Designing a helical minibinder against a phage tail protein

A tryptophan sat in a loop of the target, a phage tail protein, between the two parts of the binding site. One part was a stretch of loops and short helices rich in hydrophobic and acidic residues, and the other was a group of strands. All structures and binding effects described here were predicted by computation, and none was measured.

The target sequence was: MTIEIKEYIEMGRFNSKKAGYYVLEHDAPSPDEQEIIESIPFMQGVYDFSMLLGERVFDNRTVTVKLIRPLTSYDDRKQLEQQAKEELLLVGIQPIYDSWLDGCHWLGKCESISAEDKHETNSLVLTVVFNCYPFALKNASGYSDEFDLDYFVDGVDQWTGFKVAGKRKILLINEGVNATSPILFSNNSMELITEDGEKVQIQKGENQDLFFKLKRGENYLTIIGNGHLHFTTETEVMV

The starting binder, 78 residues long, was: SKELLKKYKQRFKGLVQLLIEALDNDDDEAFEEIMEAAEELIEEAADEADDDKAKKLVKSMRNFAKYMKKPFEFARGQ

In silico complex, binder last:
């Protein structure tokens, strides 16, 4: 029997489709919002601090997948279970690719694996639980010769590498629901100026943790310097 | 059809590379000429799109063209 495996979950070296698993169940319920509600003595009502940073805050999302590999000998089932545990439980937080997500990925880690060994059908059933960031992250493209419209049908496909000769005005779009901190790579020292006039110093090489965020929507920026600057950004979406 | 989608993808990718080069070189005349060609290609593809896959391709091309025009207009509007 050659039923095609169409659904998958992938984290690091583990890929359920390549390992011969079918997806029986997939569950990724919306995360709970963290409510920060305070009462102040002698004041009517309550303060709601849930929007303290201008954005709603959510608990982590649990993503659960149930996988089955049929027609597998007892010895192979033991090896497959051990391999899955090594590949999933011994790896930290990283991208998790999920066929349920079109053009996006989770960011999280495997929290648990439970295995059920079905002797009557020679099947291995794995229930894998991931603890993930509450939002999905688009597989955003930066500068790449791998530009392919087939992968970006329902999203922003923007060019994020820029040649600068003195001064250049650029636009970066954050279609997500939250402001995000990009990673910048430059071949020279440069200065980035935000719409509000804030000046951000860019060093040669990789720049993270600049305390600079791309707000939701359009970000009109000015680059001062000479060289090439490339942005890698993640777009957060609620799915 | 599959061959029709491949034709439009190929032509659009070529125009995208030229638009990027025009922006990189601050060549306003080239950018405007190539964008006009890209918009004509998008409309040609839109007129022939009759299934979900082709309509998604047209949407992707329109989105990309829109996001190329905005930084060009921003730079000129100063």
């Amino acid at each position: 029997m050659t039923i095609e495996i169409k659904e998958y979950i992938e984290m690091g070296r583990f890929n359920s489709k390549k390992a011969g698993y079918y997806v029986l169940e997939h569950d990724a319920p919306s995360p709970d919002e963290q409510e920060i509600i305070e009462s102040i003595p002698f004041m009517q009502g309550v303060y709601d601090f849930s929007m303290l940073l201008g954005e709603r805050v959510f608990d982590n999302r649990t993503v659960t997948v149930k996988l089955i590999r049929p027609l597998t000998s007892y010895d192979d089932r033991k090896q497959l279970e051990q391999q899955a545990k090594e590949e999933l439980l011994l790896v930290g937080i990283q991208p998790i690719y999920d066929s349920w997500l079109d053009g996006c990925h989770w960011l999280g880690k495997c929290e648990s694996i439970s295995a059920e060994d079905k002797h009557e059908t020679n099947s291995l059933v794995l229930t894998v639980v991931f603890n993930c960031y509450p939002f999905a992250l688009k597989n955003a493209s930066g500068y790449s010769d791998e530009f392919d419209l087939d992968y970006f049908v329902d999203g922003v496909d923007q060019w994020t590498g820029f040649k600068v000769a003195g001064k250049r005005k650029i636009l970066l779009i954050n279609e997500g629901v939250n402001a995000t901190s990009p990673i910048l790579f430059s071949n020279n020292s440069m200065e980035l100026i935000t719409e509000d006039g804030e000046k951000v110093q860019i060093q040669k090489g990789e720049n993270q943790d600049l305390f600079f965020k791309l707000k939701r929507g359009e970000n009109y920026l000015t680059i001062i310097g000479n060289g090439h600057l490339h942005f890698t950004t993640e777009t957060e979406v609620m799915v | 059809s599959k061959e029709l989608l491949k034709k439009y993808k190929q032509r659009f990718k070529g125009l995208v590379q030229l638009l990027i080069e025009a922006l990189d070189n601050d060549d306003d005349e080239a950018f405007e000429e190539i964008m006009e060609a890209a918009e004509e290609l998008i409309e040609e593809a839109a007129d022939e799109a009759d299934d979900d896959k082709a309509k998604k391709l047209v949407k992707s091309m329109r989105n990309f063209a829109k996001y190329m025009k905005k930084p060009f207009e921003f730079a000129r509007g100063q």

Below, residues numbered above 100 belong to the target and the rest to the binder. The binder's first helix placed I20 against that tryptophan, W159, and laid F12, K13 and V16 over the target's F147 and L149. Its third helix ran from the same hydrophobic patch to the strands. Each mutant was made from the running best, initially this starting design.

K56L with F64M was predicted to be equivalent to the running best. In the third helix, leucine kept the lysine's contact with the target's V153, while methionine stayed against D157 and exchanged F147 for F152. A flexible hydrophobic chain apparently could replace the ring in this setting. Like every tie, the mutant was set aside.

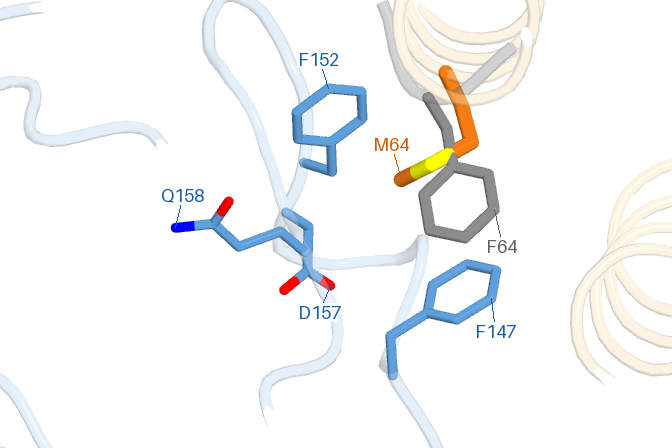
F64M is shown beside target F147, F152, D157 and Q158, with the old side chain gray, the new one orange and target residues blue. These views use one predicted model apiece and draw its polar contacts as dashes; the text goes by what most predictions agree on, which may be fewer bonds.

Introduced into the running best, I20L with A75D produced a predicted loss in binding. I20 had rested on the target's W159, and A75, in the third helix, had grazed K169. The mutant could not be placed reliably on the target, so no new contacts explained the loss, and neither mutation could be blamed alone.

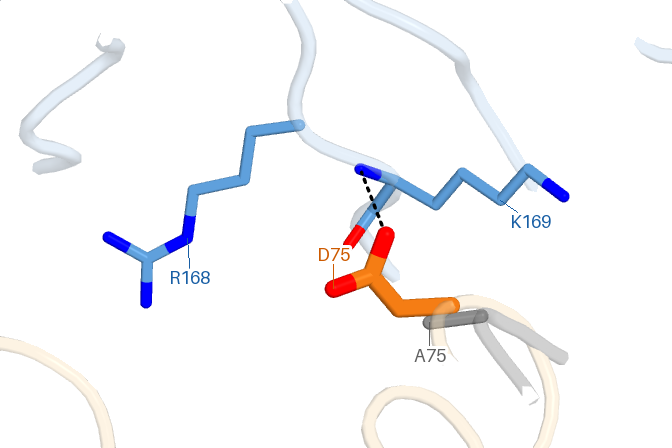
A75D is shown with target R168 and K169.

With the running best as the baseline, K9V left predicted affinity unchanged. This first-helix position gave up a salt bridge to the target's D150 and leaned on L149 instead. Among other shifts, the binder's K56 gained a salt bridge to D102 while K59 lost one to D154, so the gains and losses may have cancelled.

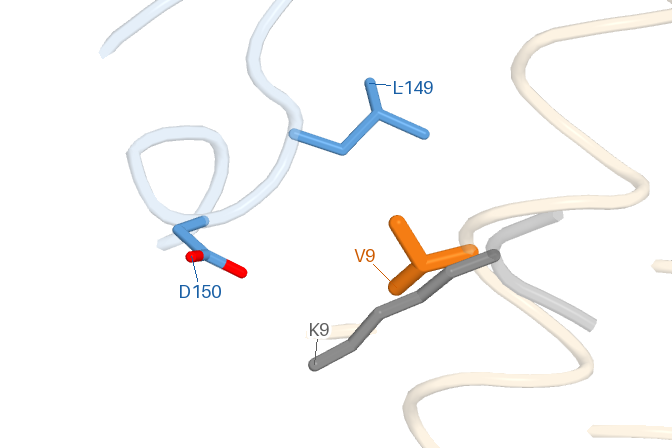
K9V is shown with target L149 and D150.

The modelled interface after I20V was plausibly as stable as before. Valine, branched like isoleucine but one carbon smaller, still reached the target's W159, and the binder's V16 and F64 now touched that residue too. These neighbours may have made up for the missing bulk.

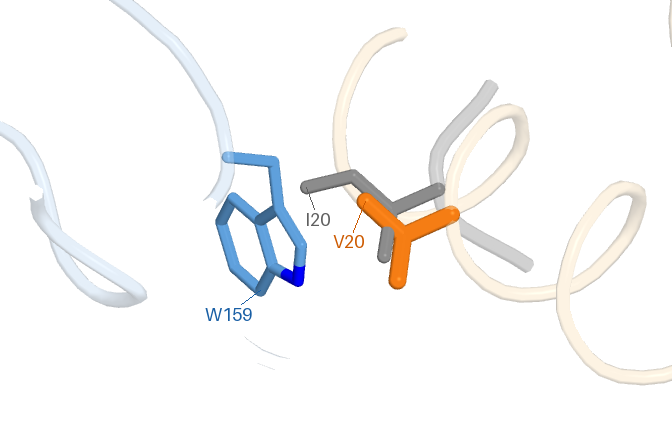
I20V is shown with target W159.

F74V with Q78N was predicted to be detrimental to binding, relative to the running best. Late in the third helix, F74 had lain against the target's K169 and Y220, and the terminal Q78 had also touched K169. No dependable bound structure emerged. Valine may have been too short to replace the ring, although its effect was not isolated.

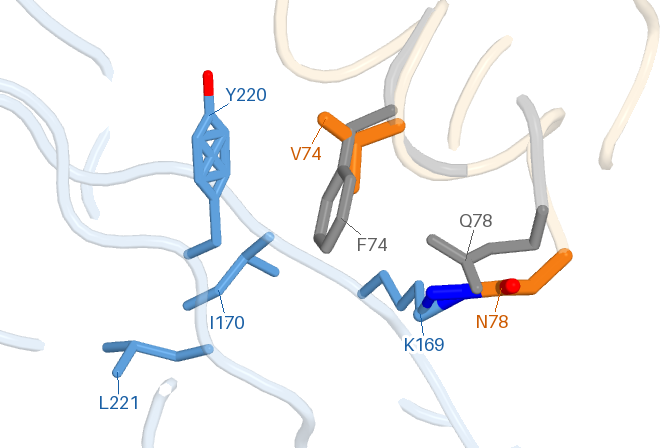
F74V and Q78N are shown with target K169, I170, Y220 and L221.

K56L with F74I was computed to bind more weakly than the running best. The original residues had touched the target's V153 and its K169 and Y220, respectively, but the mutant's placement was uncertain. Since K56L had been tolerated in an earlier pair, suspicion fell on position 74, where hydrophobicity without sufficient reach seemed inadequate.

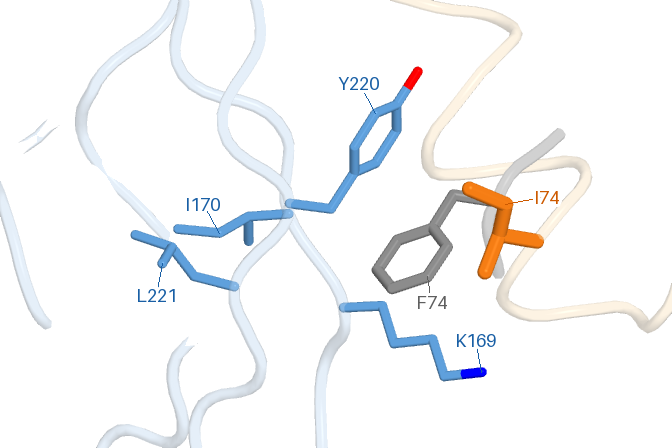
F74I is shown with target K169, I170, Y220 and L221.

Introduced into the running best, K9R with K56Q produced no net change in predicted binding. Arginine preserved the positive charge and the salt bridge to the target's D150. Glutamine left V153 and only brushed F152, and the binder's S60 lost its hydrogen bond to the F152 backbone. Neither lost contact appeared essential.

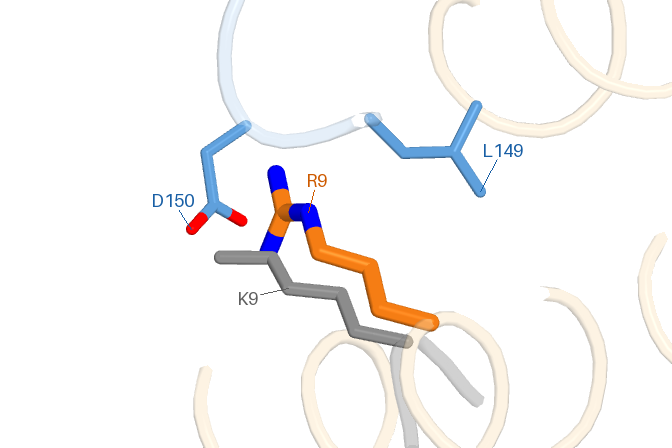
K9R is shown with target L149 and D150.

With the running best as the baseline, S60H with P71Q raised predicted affinity. Serine had hydrogen-bonded to the backbone of the target's F152, whereas histidine bonded to that of V153 and lay against both residues. Further along the third helix, proline had simply rested on L171, whereas glutamine touched I170 and hydrogen-bonded to the backbone of K169 and L171.

An amide can both donate and accept hydrogen bonds, which suits an exposed strand edge, and removing proline may also have relaxed the helix. The binder's Y67 gained a bond to the W159 backbone as well. The credit could not be divided, and both mutations were carried forward.

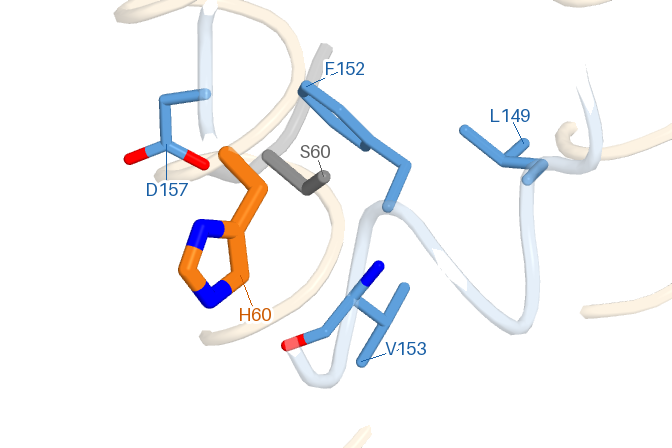
S60H is shown with target L149, F152, V153 and D157.

After Y67W, the modelled interface was plausibly just as stable. In the middle of the third helix, tyrosine had hydrogen-bonded to the backbone of the target's W159 and L171. Tryptophan bonded to Q158 instead and fitted against Q158, W159, F162 and I173. Its broader ring perhaps offset the lost backbone bonds, and tyrosine stayed in the running best.

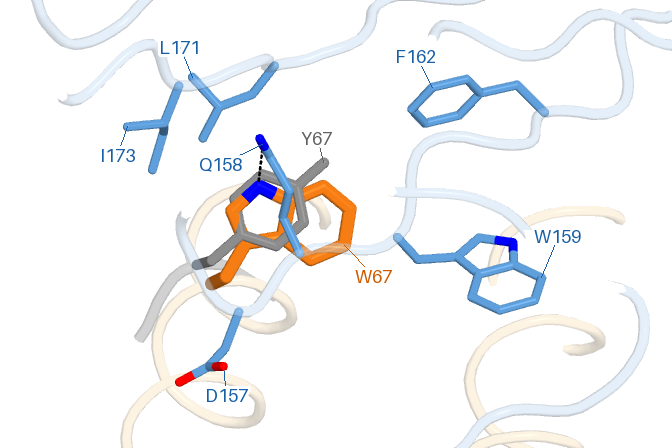
Y67W is shown with target Q158, W159, F162, L171 and I173.

D26Y with A75Q was predicted to benefit binding, relative to the running best. In a binder loop, D26 had made no lasting contact, and tyrosine only skimmed the target's K167, R168 and K169. At position 75, alanine's faint touch on K169 gave way to a hydrogen bond with R168, whose charged group is a good donor for an amide oxygen. Elsewhere, the binder's K56 gained a salt bridge to D102. The R168 bond was a plausible contributor, though untested alone, and both mutations were kept.

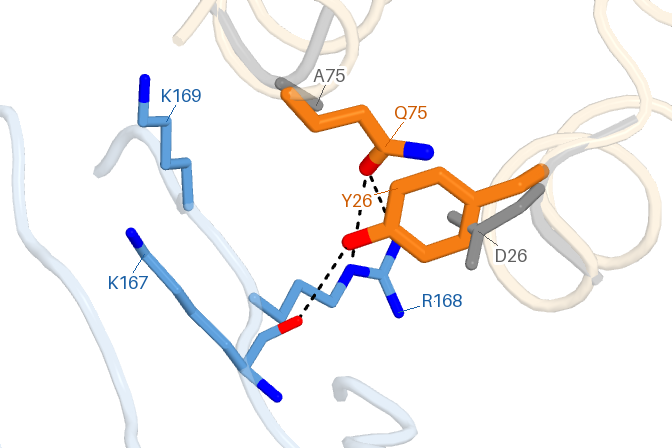
A75Q and D26Y are shown with target K167, R168 and K169.

Q78H was equivalent to the running best in computed binding. The terminal glutamine had only grazed the target's K169, and histidine found no regular partner. The salt bridge from binder K56 to D102 also disappeared, suggesting that neither contact contributed much.

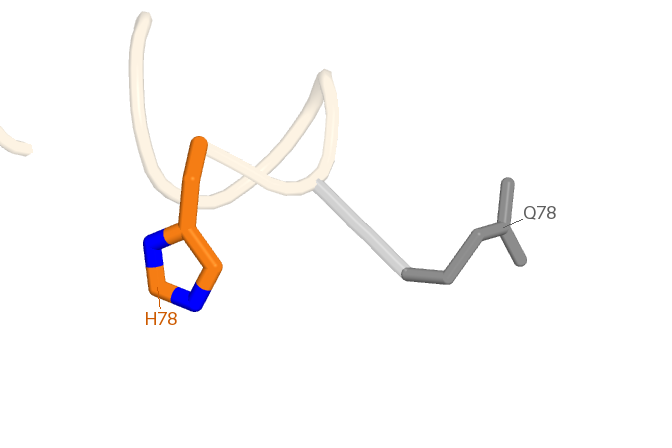
Q78H is shown with the old binder laid onto the new pose and no target residue near enough to draw.

Introduced into the running best, K59R produced no net change in predicted binding. Neither lysine nor arginine held a contact with the target from this third-helix position, so exchanging one positive side chain for another presumably had little to act on.

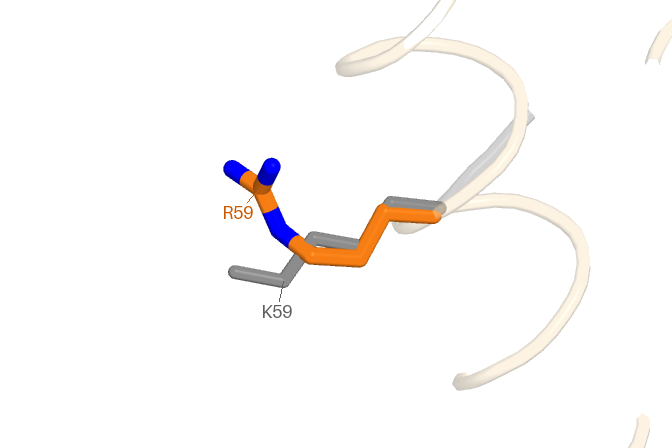
K59R is shown with no target residue near enough to draw.

F12L with F74M kept predicted affinity at the level of the running best. Position 12 moved from the target's F147 and L149 to F152, and the binder's Y67 lost its backbone hydrogen bonds. Methionine at 74 retained the ring's contacts with K169, I170 and Y220 and added L171. Its long, unbranched chain may have reached where valine and isoleucine could not, although those were tried in an earlier design alongside other mutations.

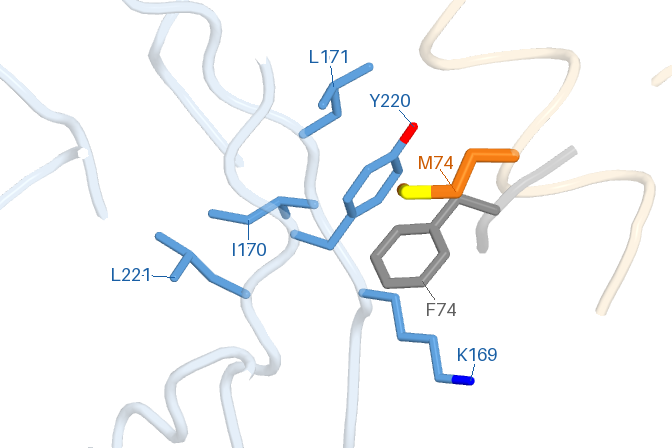
F74M is shown with target K169, I170, L171 and Y220.

The modelled interface after F12K with K56R was plausibly less stable. Lysine at 12 kept the target's F147 and formed a salt bridge with D157, but left L149. Arginine at 56 lost the bridge to D102 and scarcely reached L149, while the binder's H60 lost a hydrogen bond to D157. Placing a charge on the hydrophobic patch may have cost more than the new pairing returned, though K56R could have contributed.

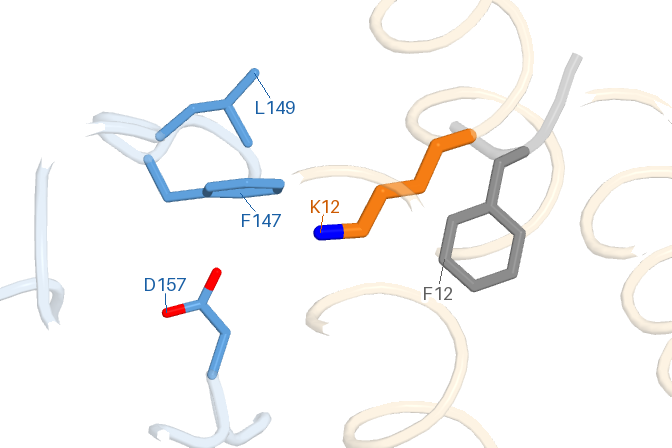
F12K is shown with target F147, L149 and D157.

V16K with Y26V was expected to be detrimental to binding, relative to the running best. Position 16 exchanged its contact with the target's F147 for a salt bridge to D157, and position 26 lost its light touch on K167, R168 and K169. The binder's F12 and K13 also came away from F147. Neither mutation was isolated, but a lysine again seemed to disturb the hydrophobic patch despite finding an acidic partner.

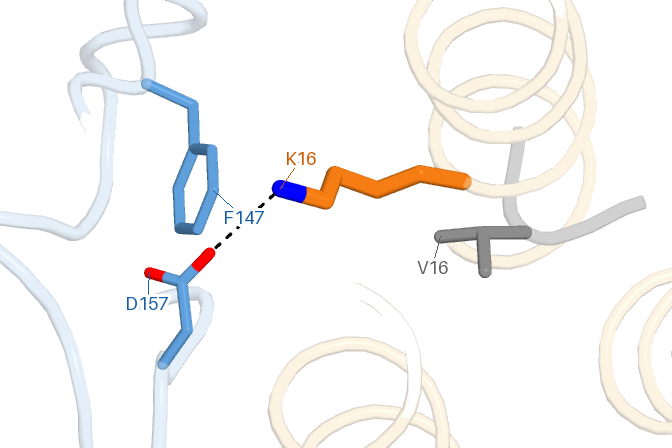
V16K is shown with target F147 and D157.

V16M with Q75W was predicted to bind more weakly than the running best. Methionine kept valine's contact with the target's F147, whereas tryptophan gave up the hydrogen bond to R168 and settled on nothing else. That missing bond was the simplest explanation, although a poorer fit of the larger methionine could not be excluded.

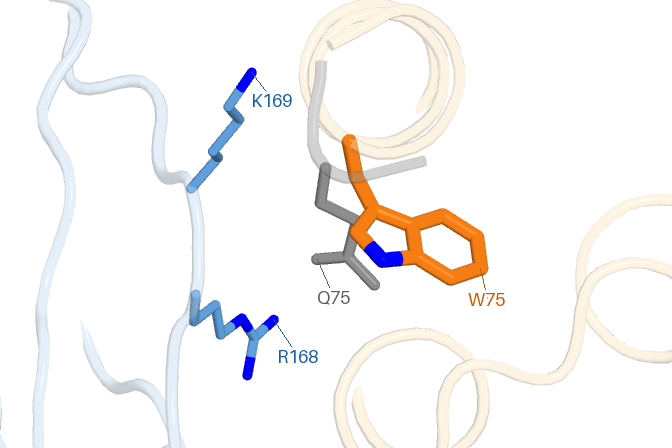
Q75W is shown with target R168 and K169.

Introduced alone into the running best, F64M produced a loss in predicted binding. The ring had spanned the target's F147, D157, Q158 and W159, while methionine reached only V156 and D157. The binder's K9 and K56 also lost their salt bridges. The same mutation had been tolerated beside K56L in the starting design, where F64 did not yet touch Q158 or W159. The ring may therefore have become harder to replace as the interface around it changed.

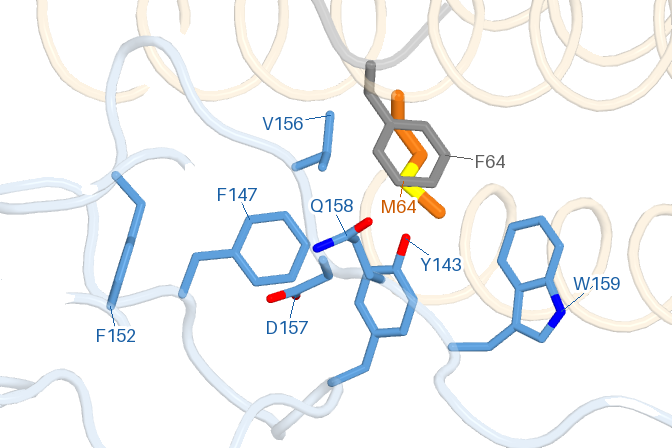
F64M is shown with target F147, F152, V156, D157, Q158 and W159.

With the running best as the baseline, Y67N raised predicted affinity. Tyrosine had lain against the target's Q158, W159, L171 and I173 and hydrogen-bonded to the backbone of W159 and L171. Asparagine kept only the I173 contact and bonded to the backbone of D157. Contacts alone did not explain the gain, but a small polar residue may have let the helix sit more comfortably than either tyrosine or tryptophan did. The mutation was kept.

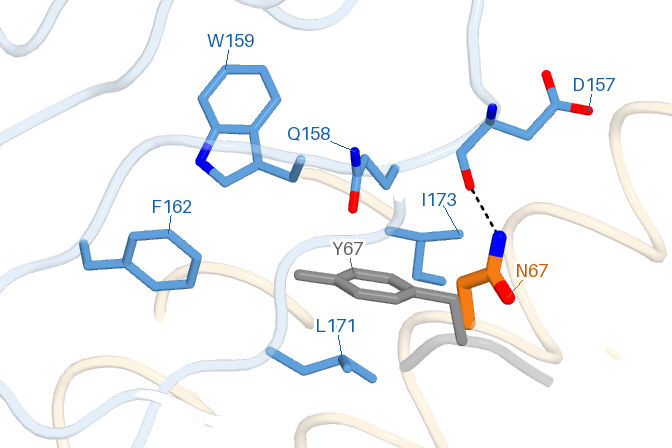
Y67N is shown with target D157, Q158, W159, L171 and I173.

The best design overall carried D26Y, S60H, Y67N, P71Q and A75Q, and was predicted to bind far better than the starting design.

Its sequence was: SKELLKKYKQRFKGLVQLLIEALDNYDDEAFEEIMEAAEELIEEAADEADDDKAKKLVKHMRNFAKNMKKQFEFQRGQ

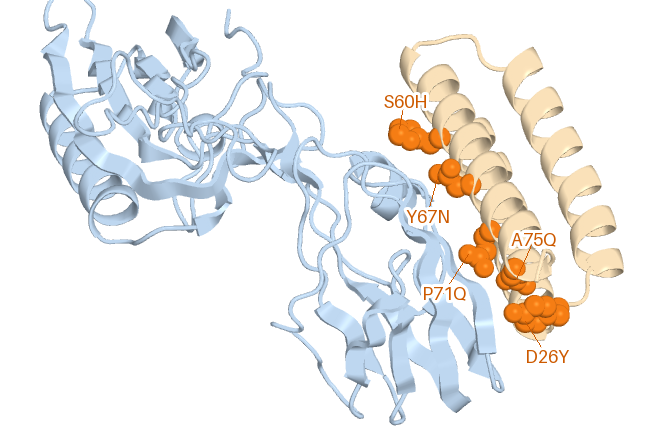
The whole final complex is shown with the target pale blue, the binder pale orange and the side chains that differ from the start as orange spheres.

Taken together, the predictions favored a hydrophobic cover over the target's F147, L149 and W159, supplied by the binder's F12, V16, I20, L57, M61 and F64. Phenylalanine was preferred at 64 in the improved interface, while leucine at 12 and valine at 20 were tolerated. Against the target's K169, I170 and Y220, position 74 appeared to need a hydrophobic side chain with reach, such as phenylalanine or methionine.

Along the third helix, the predictions favored polar side chains able to make specific hydrogen bonds: histidine at 60 and asparagine at 67 for the target's D157, glutamine at 71 for the backbone of K169 and L171, and glutamine at 75 for R168. Of these, only the asparagine was introduced alone. Salt bridges from the binder's K9, K13, D24, K56 and K70 completed the interface, although those from K9 and K56 could be lost without a net penalty and the other positions were never varied.

The predictions argued against lysine at 12 or 16, short branched residues at 74, and aspartate or tryptophan at 75, with the caution that each was tried beside a second mutation. Swaps at the largely idle positions 59 and 78 gained nothing. Neither a larger side chain nor a new salt bridge was enough by itself to improve predicted binding, and the favored designs kept the hydrophobic patch covered while matching the target's backbone and polar groups around it.